The binder covers a patch of a protein-tyrosine-phosphatase from Panagrellus redivivus where helices and loops meet, mixing lysines and arginines with polar and hydrophobic side chains. The binder is a nanobody, numbered sequentially along its chain. Every structure and binding effect here is computed, not measured.

Target sequence: MYSYKLYVYGINGLAPITVVTRLTGCKGISPKELFILYFVSPICGSAFGNILMTSPKPAQKVTSLDDKSILLSGKTLRDQLVEMTDTMFNDRYMLIDVRKPHEYEGGHIKHAINIYQKDQTVKYLYERDCFNIRKFRIPIFYSETKTRALLMLQAVRKADRGRNMSRYAFLDYPEQYVLDGGYKEFYTSFNAERDLCEPNLYVPRQQG

Starting nanobody: EVQLVESGGGLVQAGGSLRLSCVASGITIKNDYMAWYRQPPGNERDWVATIDDDKPEYADSVKGRFTVSRDNAKNTLYLQMNSLEPEDTATYYCWDIDDDIWGQGTLVTVSS

The predicted pose of the binder on its target:
Amino acid sequence: MYSYKLYVYGINGLAPITVVTRLTGCKGISPKELFILYFVSPICGSAFGNILMTSPKPAQKVTSLDDKSILLSGKTLRDQLVEMTDTMFNDRYMLIDVRKPHEYEGGHIKHAINIYQKDQTVKYLYERDCFNIRKFRIPIFYSETKTRALLMLQAVRKADRGRNMSRYAFLDYPEQYVLDGGYKEFYTSFNAERDLCEPNLYVPRQQG
Amino acid sequence: EVQLVESGGGLVQAGGSLRLSCVASGITIKNDYMAWYRQPPGNERDWVATIDDDKPEYADSVKGRFTVSRDNAKNTLYLQMNSLEPEDTATYYCWDIDDDIWGQGTLVTVSS
């Protein structure tokens, strides 16, 4: 069993983790740059304390297509996009659009990257130069609705278990989500907010 | 209306071959993420094969014996099944994952 605990020292003691560097690309990051700790003053934060105390990350249950514990609502995603800075969002999440490139180019959620093949998604998540950073982020998959994204999550979970067979109850990406309703519902619900999708448009998969 | 219709099932002796067809209407399946699943009698549906664009994947139990393919001109997905074994007996279903549409299934029975 592995645990990943990152602590920052504030003026008044230990505080929740804050990554000192804000690199969105993984190229050029050295281990020395990742070791730098940022000190933040402690805040009344039983929530932060709870986060720190849950640092050990045991294996998650294998998800099914109907497992609601992995479904993320469009409102929750929208609230994260609005409440966080771009840097904070990209430090916490990997938003992955698993639709075909034409659909992605026709409109996608802000910060989303486009990877629609299972082997390329696994390659991205476990890329040697970037894995030590990406493993601290939460993958969020979405498709036009949800089915393709659910299958992608299952494929990633299978690959994660295969890589960690010798480490009982351990996953590199224990927390993963699928956007419930996909891009279709997210766009339909939130297109009045002009900064959430890029472009703020929707190209349906089937044109009739 | 939108539907997928499987055909080509039937009774075949072990070692034989069948080709299943899945004809789409009301949608275009060109380059779609498509799958074949099968449900053995009294059991859950099992994954058989997928095709995304032209890149197939297969379950270990069928690799080397089954081939998934697509004919865009006929809007049809195929499953060529060779060297059939009694454990291949099942109802076979076509799934368009991108559109989330299932066919009604076609029964394959492999006798010894």
């Amino acid at each position: 069993m592995y645990s990943y605990k990152l602590y920052v020292y504030g003026i008044n003691g230990l505080a929740p983790i804050t990554v000192v560097t804000r690199l969105t690309g993984c190229k050029g990051i050295s281990p020395k740059e990742l070791f730098i700790l940022y000190f933040v003053s402690p805040i009344c934060g039983s929530a932060f304390g709870n986060i720190l105390m849950t640092s050990p990350k045991p294996a998650q249950k294998v998800t099914s297509l109907d497992d609601k514990s992995i479904l993320l609502s469009g409102k929750t995603l929208r609230d994260q996009l609005v409440e966080m800075t771009d840097t904070m969002f990209n430090d916490r999440y990997m938003l992955i659009d698993v639709r075909k490139p034409h659909e992605y180019e026709g409109g996608h959620i802000k910060h989303a990257i486009n990877i629609y093949q299972k082997d390329q998604t696994v390659k991205y998540l476990y890329e040697r130069d970037c894995f030590n950073i990406r493993k601290f982020r939460i993958p969020i998959f979405y498709s036009e609705t949800k089915t393709r994204a659910l299958l992608m999550l299952q494929a990633v979970r299978k690959a994660d278990r295969g890589r960690n067979m010798s480490r009982y109850a351990f996953l590199d990406y224990p927390e993963q989500y699928v956007l419930d309703g996909g891009y279709k519902e997210f766009y339909t619900s939130f297109n009045a907010e002009r900064d959430l999708c890029e472009p703020n448009l929707y190209v349906p998969r089937q044109q009739g | 209306e939108v539907q997928l219709v499987e055909s080509g099932g039937g009774l075949v002796q072990a070692g034989g071959s069948l080709r299943l067809s899945c004809v789409a209407s009301g949608i275009t399946i060109k380059n779609d993420y498509m799958a074949w699943y099968r449900q053995p009698p009294g059991n859950e549906r099992d994954w058989v094969a997928t095709i995304d664009d032209d890149k197939p994947e297969y379950a270990d139990s069928v690799k080397g014996r089954f081939t998934v393919s697509r004919d865009n001109a006929k809007n049809t997905l195929y499953l060529q099944m060779n060297s059939l074994e009694p454990e291949d007996t099942a109802t076979y279903y076509c799934w368009d994952i991108d559109d989330d549409i299932w066919g009604q299934g076609t029964l394959v029975t492999v006798s010894s």

Each step mutates the nanobody that is best so far, called the incumbent, and is compared with it.

## Step 1

Q: Does Asp99Ile improve predicted recognition of the target?

A: No, predicted recognition worsens. Asp99, in CDR3, forms a salt bridge with target Arg205 and a hydrogen bond to Gln206. Isoleucine can make neither, which may be why the variant has no reliable pose.

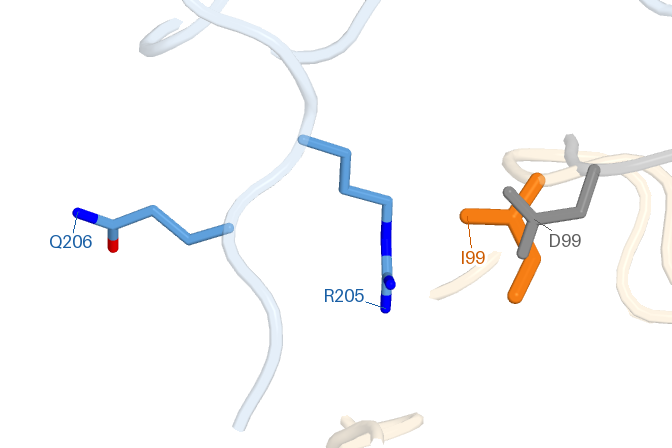
Asp99Ile near Arg205 and Gln206, with the old side chain gray, the new one orange and target residues blue. Only one of the repeated predictions is pictured each time, with dashes for its possible hydrogen bonds; the discussion ignores those that don't recur across predictions.

## Step 2

Q: What would you expect from Asp54Glu with Asp99Ile?

A: Expect weaker binding, likely. Asp54, in CDR2, has no steady target contact, and lengthening it does not rescue Ile99. The starting design stays.

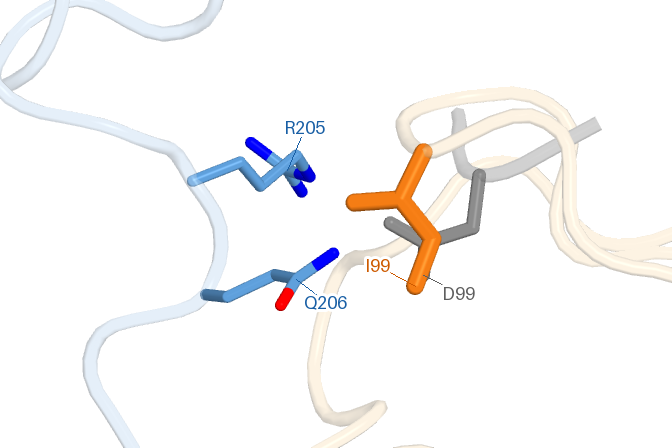
Asp99Ile beside target Arg205 and Gln206.

## Step 3

Q: True or false: Tyr33Trp with Asp99Ile changes predicted binding very little.

A: False; predicted binding improves, and both mutations are kept. In CDR1, Tyr33 lies against target Arg148 and Leu151, while the larger Trp33 also reaches Lys118 and Met152. Since Asp99Ile alone fares worse, tryptophan makes the difference, probably by covering more nonpolar surface. Ile99 now rests on target Arg205.

The pose also shifts. The backbone hydrogen bond from binder Thr28 moves from target Gln206 to Arg205, and the one to target Lys100 passes from binder Asn31 to Lys30. Binder Asp32 gains a salt bridge with Lys100, while Asp52 loses its bridge with Arg148.

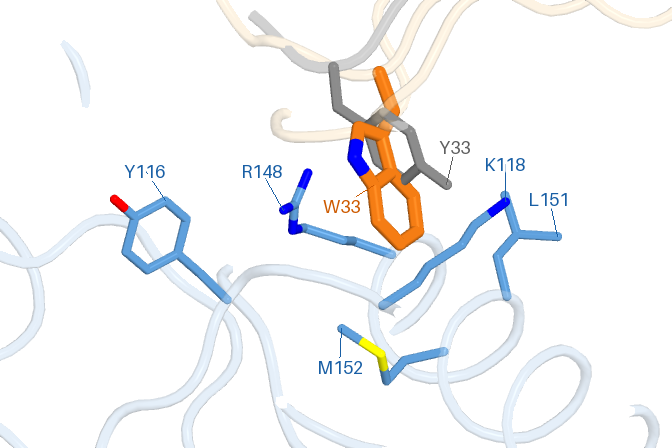
Tyr33Trp among target Lys118, Arg148, Leu151 and Met152.

## Step 4

Q: How does Thr28Trp with Ile97Tyr change predicted affinity?

A: It probably lowers it sharply. Thr28 bonds to target Arg205 through a backbone contact, and Ile97, in CDR3, nestles against target Thr147, Arg148 and Leu151. Either aromatic replacement could crowd the interface, and no dependable pose emerges.

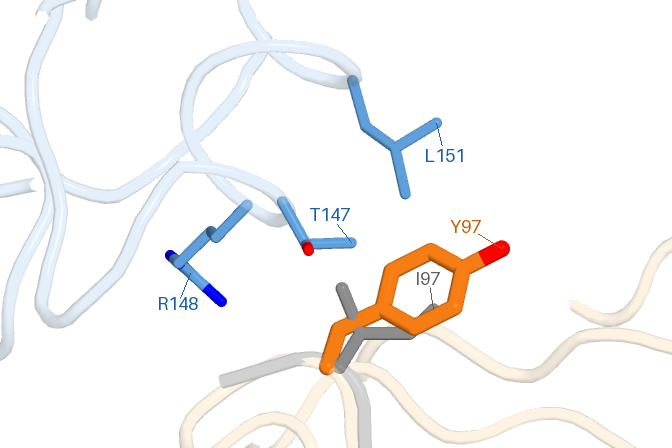
Ile97Tyr overlaid on the earlier pose, with target Thr147, Arg148 and Leu151.

## Step 5

Q: Does Asp98Asn improve modelled recognition?

A: No, modelled recognition worsens greatly. Asp98, in CDR3, lies against target Arg148 and forms a salt bridge with it. Asparagine is similar in size but neutral, so the charge appears to be what matters.

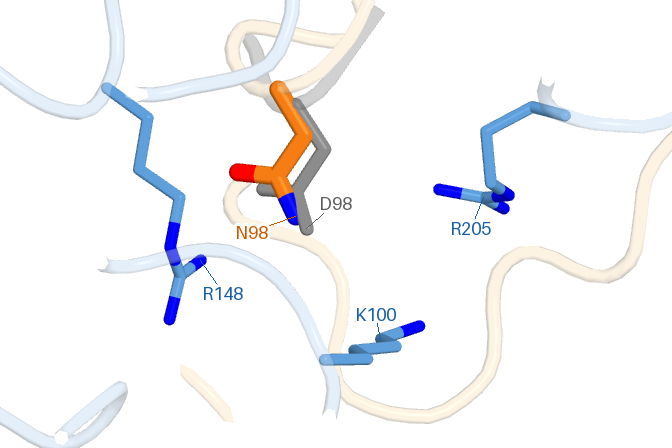
Asp98Asn overlaid on the earlier pose, with target Lys100, Arg148 and Arg205.

## Step 6

Q: What would you expect from Asp54Glu with Ile97Tyr?

A: Expect much weaker binding. Asp54 only grazes target Lys118, whereas Ile97 touches three target residues. Tyrosine, shared with step 4, is the likelier cause, though this pair cannot prove it.

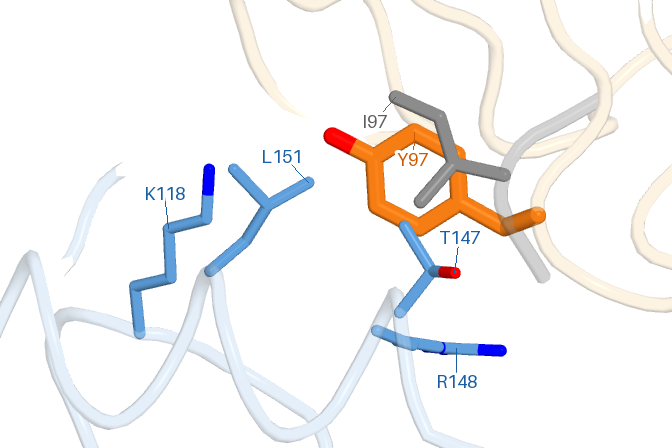
Ile97Tyr near target Lys118, Thr147, Arg148 and Leu151.

## Step 7

Q: True or false: Asp52Asn changes predicted binding very little.

A: False; predicted binding deteriorates badly. In the incumbent, Asp52 of CDR2 forms a salt bridge with target Lys118. An amide can still hydrogen-bond but cannot balance the lysine's charge, which plausibly explains the loss of a credible pose.

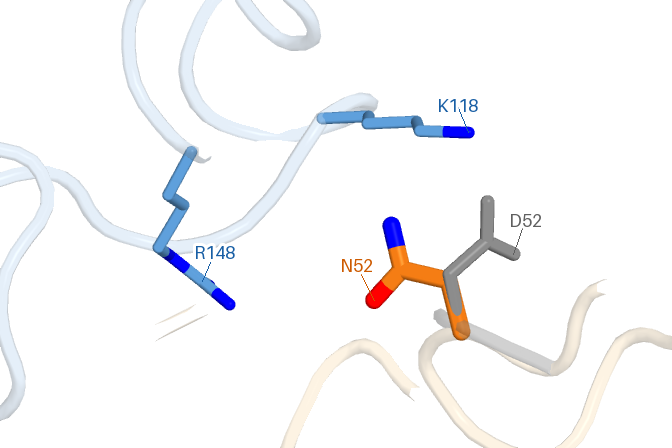
Asp52Asn overlaid on the earlier pose, with target Lys118 and Arg148.

## Step 8

Q: How does Ile27Tyr with Trp33Gln change predicted affinity?

A: It probably lowers it a great deal. Ile27, in CDR1, just brushes target Arg205 and Gln206. Glutamine at 33 gives up the broad ring that spans target Lys118, Arg148, Leu151 and Met152. That looks the costlier change, but neither is tried alone.

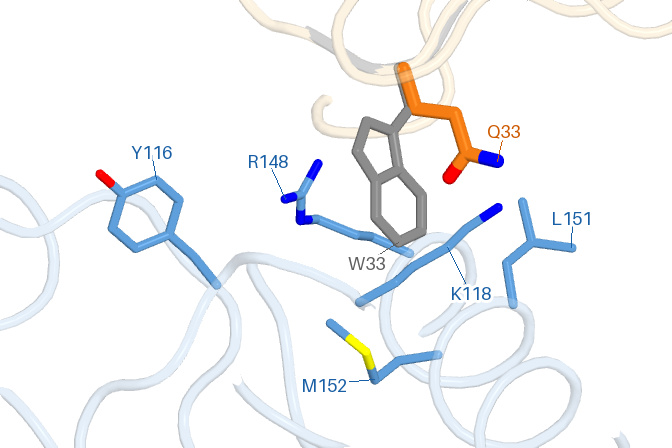
Trp33Gln overlaid on the earlier pose, with target Lys118, Arg148, Leu151 and Met152.

## Step 9

Q: Does Gly26Ser with Asp100Leu improve computed recognition?

A: No, computed recognition is far worse. Gly26, in CDR1, hardly meets target Gln206, while binder Asp100, in CDR3, hydrogen-bonds to target Thr147. Leucine's side chain cannot make that bond, and serine may restrict the backbone, so either could contribute.

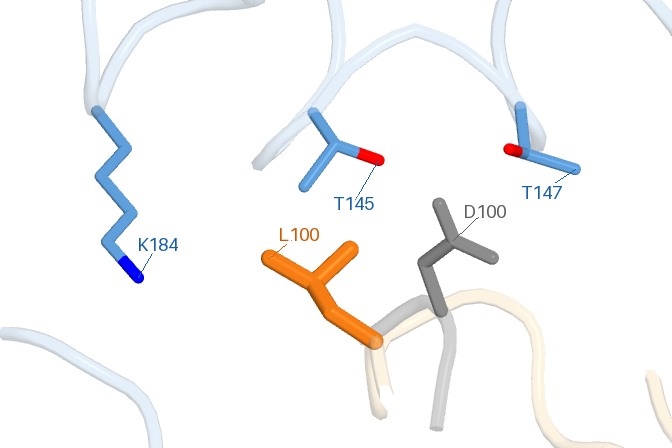
Asp100Leu overlaid on the earlier pose, with target Thr145 and Thr147.

## Step 10

Q: What would you expect from Asp100Arg?

A: Expect much weaker binding. A long, positive side chain replaces the short acceptor that bonds to target Thr147. Losing that bond could explain this result and the previous one, and arginine also brings like charge to a basic surface.

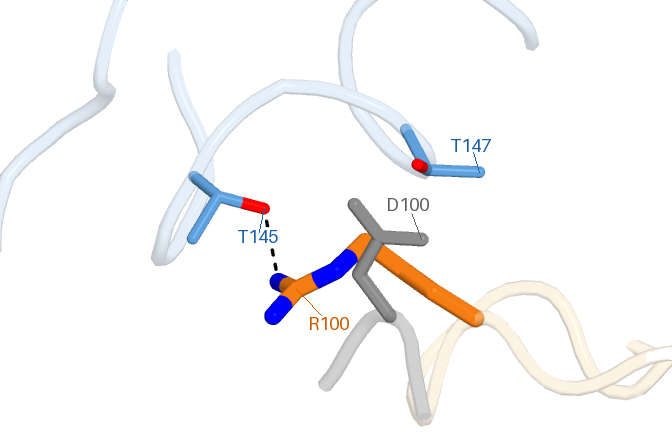
Asp100Arg beside target Thr145 and Thr147.

## Step 11

Q: True or false: Ile97Tyr alone changes predicted binding very little.

A: False; predicted binding deteriorates steeply. The site formed by target Thr147, Arg148 and Leu151 seems too tight for the ring. This mutation is enough to account for steps 4 and 6, leaving its partners there unjudged.

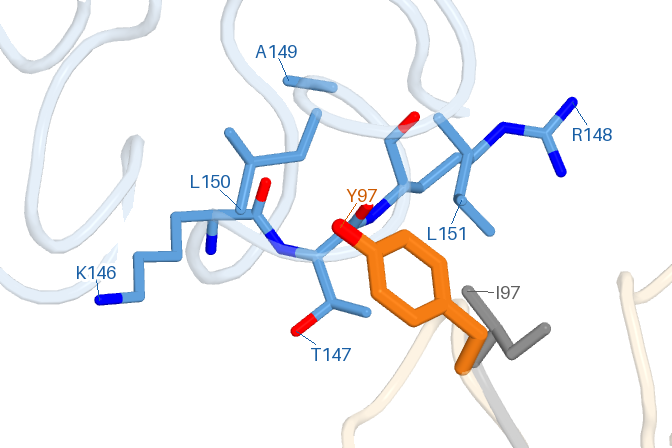
Ile97Tyr overlaid on the earlier pose, with target Thr147, Arg148 and Leu151.

## Step 12

Q: How does Ile27Asn with Asp100Ala change predicted affinity?

A: It probably lowers it substantially. Ile27 has only slight contact with target Arg205 and Gln206, and alanine removes the side chain that bonds to target Thr147. The result fits a need for Asp100, although Asn27 may share the blame.

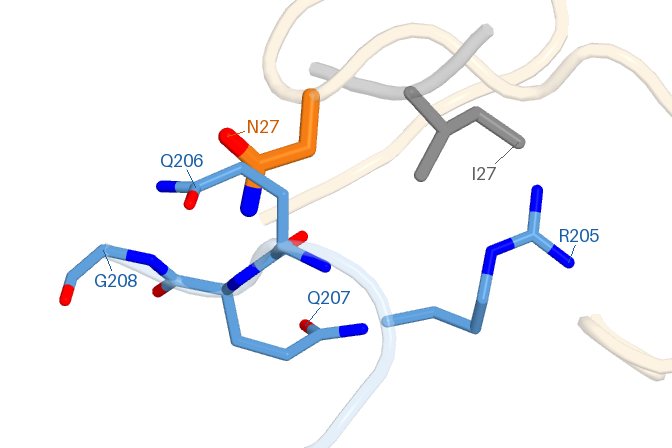
Ile27Asn overlaid on the earlier pose, with target Arg205, Gln206 and Gln207.

## Step 13

Q: Does Thr28Ser with Trp33Tyr improve predicted recognition?

A: No, predicted recognition falls a long way. Serine could in principle keep the backbone hydrogen bond to target Arg205. Suspicion therefore falls on the smaller ring at 33, which restores the Tyr33 and Ile99 pairing of step 1.

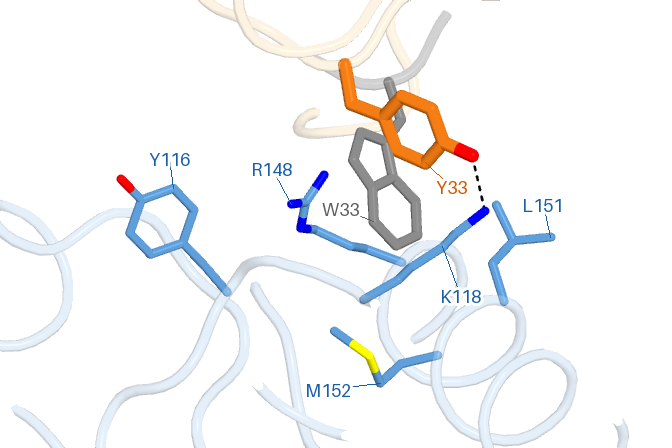
Trp33Tyr among target Lys118, Arg148, Leu151 and Met152.

## Step 14

Q: What would you expect from Ile97Trp?

A: Expect much weaker binding. Isoleucine's fit against target Thr147, Arg148 and Leu151 gives way to an uncertain pose. As with tyrosine, bulk is the likely problem.

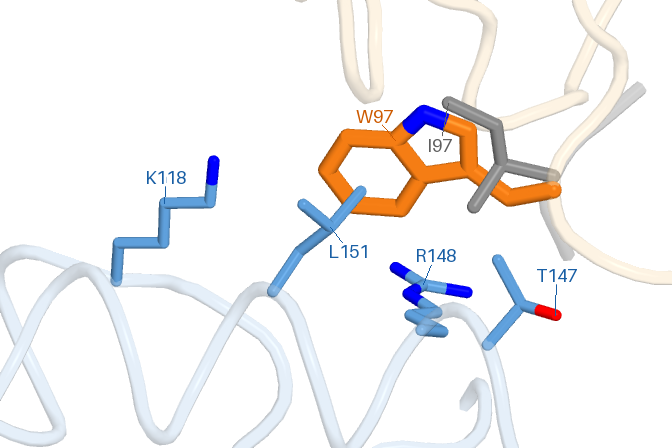
Ile97Trp near target Thr147, Arg148 and Leu151.

## Step 15

Q: True or false: Asn31Asp with Ile97Leu changes predicted binding very little.

A: False; predicted binding improves, and both mutations join the incumbent. Leu97 still lies against target Thr147 and Leu151, but no longer packs against Arg148. Residue 31, in CDR1, only skims target Lys100 and Arg148, before and after. Its new negative charge may suit those neighbors, or leucine's branching may fit better; the contacts do not say which.

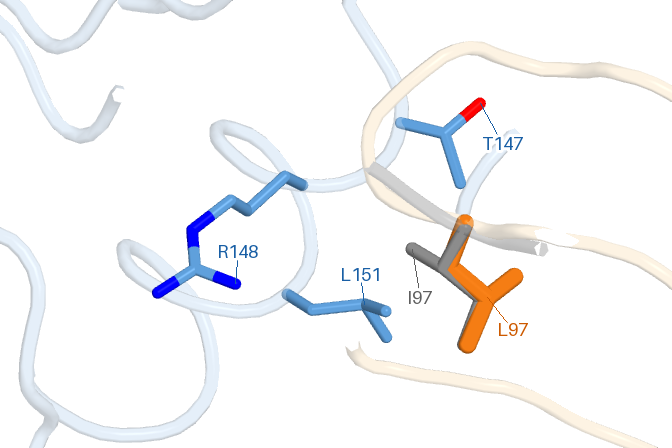
Ile97Leu beside target Thr147, Arg148 and Leu151.

## Step 16

Q: How does Asp53Leu with Leu97Glu change predicted affinity?

A: It probably lowers it drastically. Asp53, in CDR2, touches target Gln117 and hydrogen-bonds to the backbone of Lys118, a bond leucine's side chain cannot make. Glu97 puts a charge where leucine meets hydrophobic target Leu151. Either mismatch could be responsible.

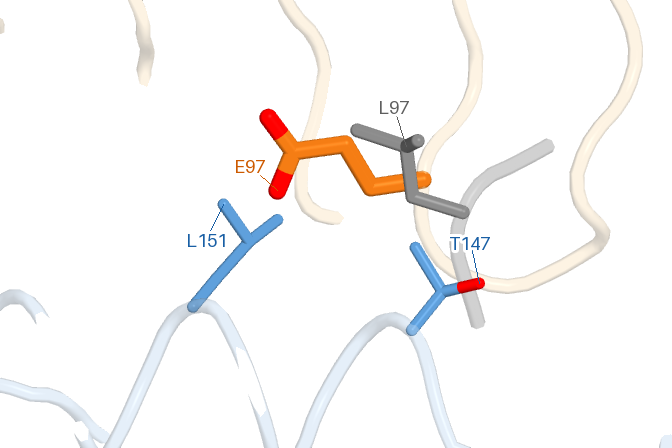
Leu97Glu beside target Thr147 and Leu151.

## Step 17

Q: Does Asp54Glu alone improve predicted recognition?

A: Yes, predicted recognition improves, and the mutation is kept. Asp54 by now forms a salt bridge with target Lys118, whereas Glu54 simply packs against that lysine. Binder Asp53 also comes close to the like-charged target Asp119, so the contacts do not explain the gain. In steps 2 and 6, this mutation accompanies partners that fare badly by themselves.

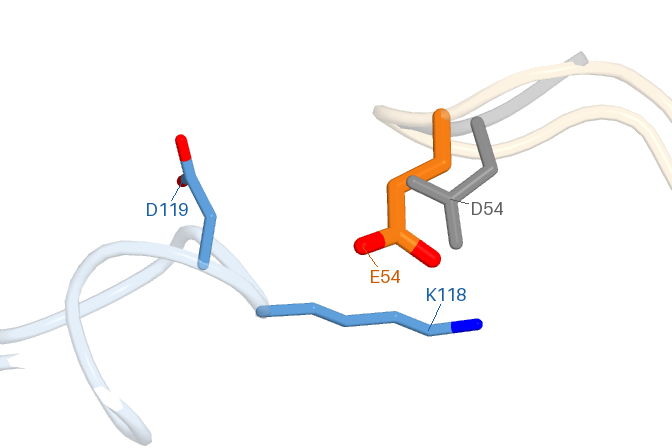
Asp54Glu near target Lys118 and Asp119.

## The resulting design

The best design carries Asn31Asp, Tyr33Trp, Asp54Glu, Ile97Leu and Asp99Ile. It is predicted to bind far better than the start, with moderate confidence in the modelled interface.

Final nanobody: EVQLVESGGGLVQAGGSLRLSCVASGITIKDDWMAWYRQPPGNERDWVATIDDEKPEYADSVKGRFTVSRDNAKNTLYLQMNSLEPEDTATYYCWDLDIDIWGQGTLVTVSS

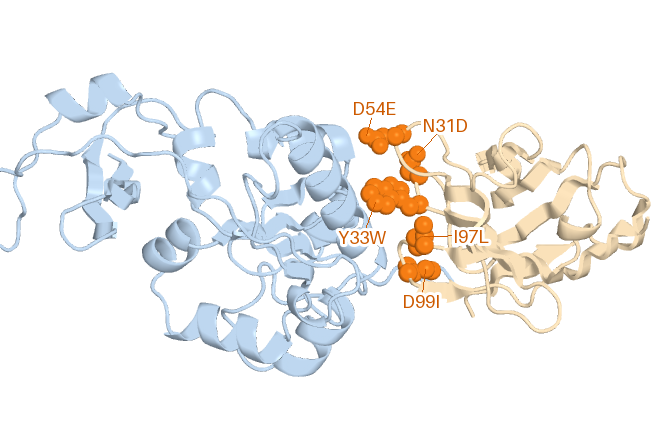
The final complex, with the target pale blue, the binder pale orange and side chains that differ from the start as orange spheres.

## What this target wants

The predictions favor a nonpolar center surrounded by acidic side chains. Binder position 33 does best with tryptophan, spread across target Lys118, Arg148, Leu151 and Met152. Position 97 suits leucine or isoleucine against target Thr147 and Leu151.

Around them, the models favor aspartate at binder position 52 for target Lys118, at 98 for Arg148 and Arg205, and at 100 for hydrogen bonds to Thr145 and Thr147. Binder Asp32 pairs with target Lys100 and Arg205, though it is never varied, and CDR1 adds backbone hydrogen bonds to the target's loops. Glutamate is preferred at 54 in the final setting.

The predictions argue against aromatic rings at 97, neutralizing 52 or 98, replacing Asp100, and using Ile99 without Trp33. Smaller residues at 33 and a charge at 97 also look unfavorable, although they are tried only alongside other mutations.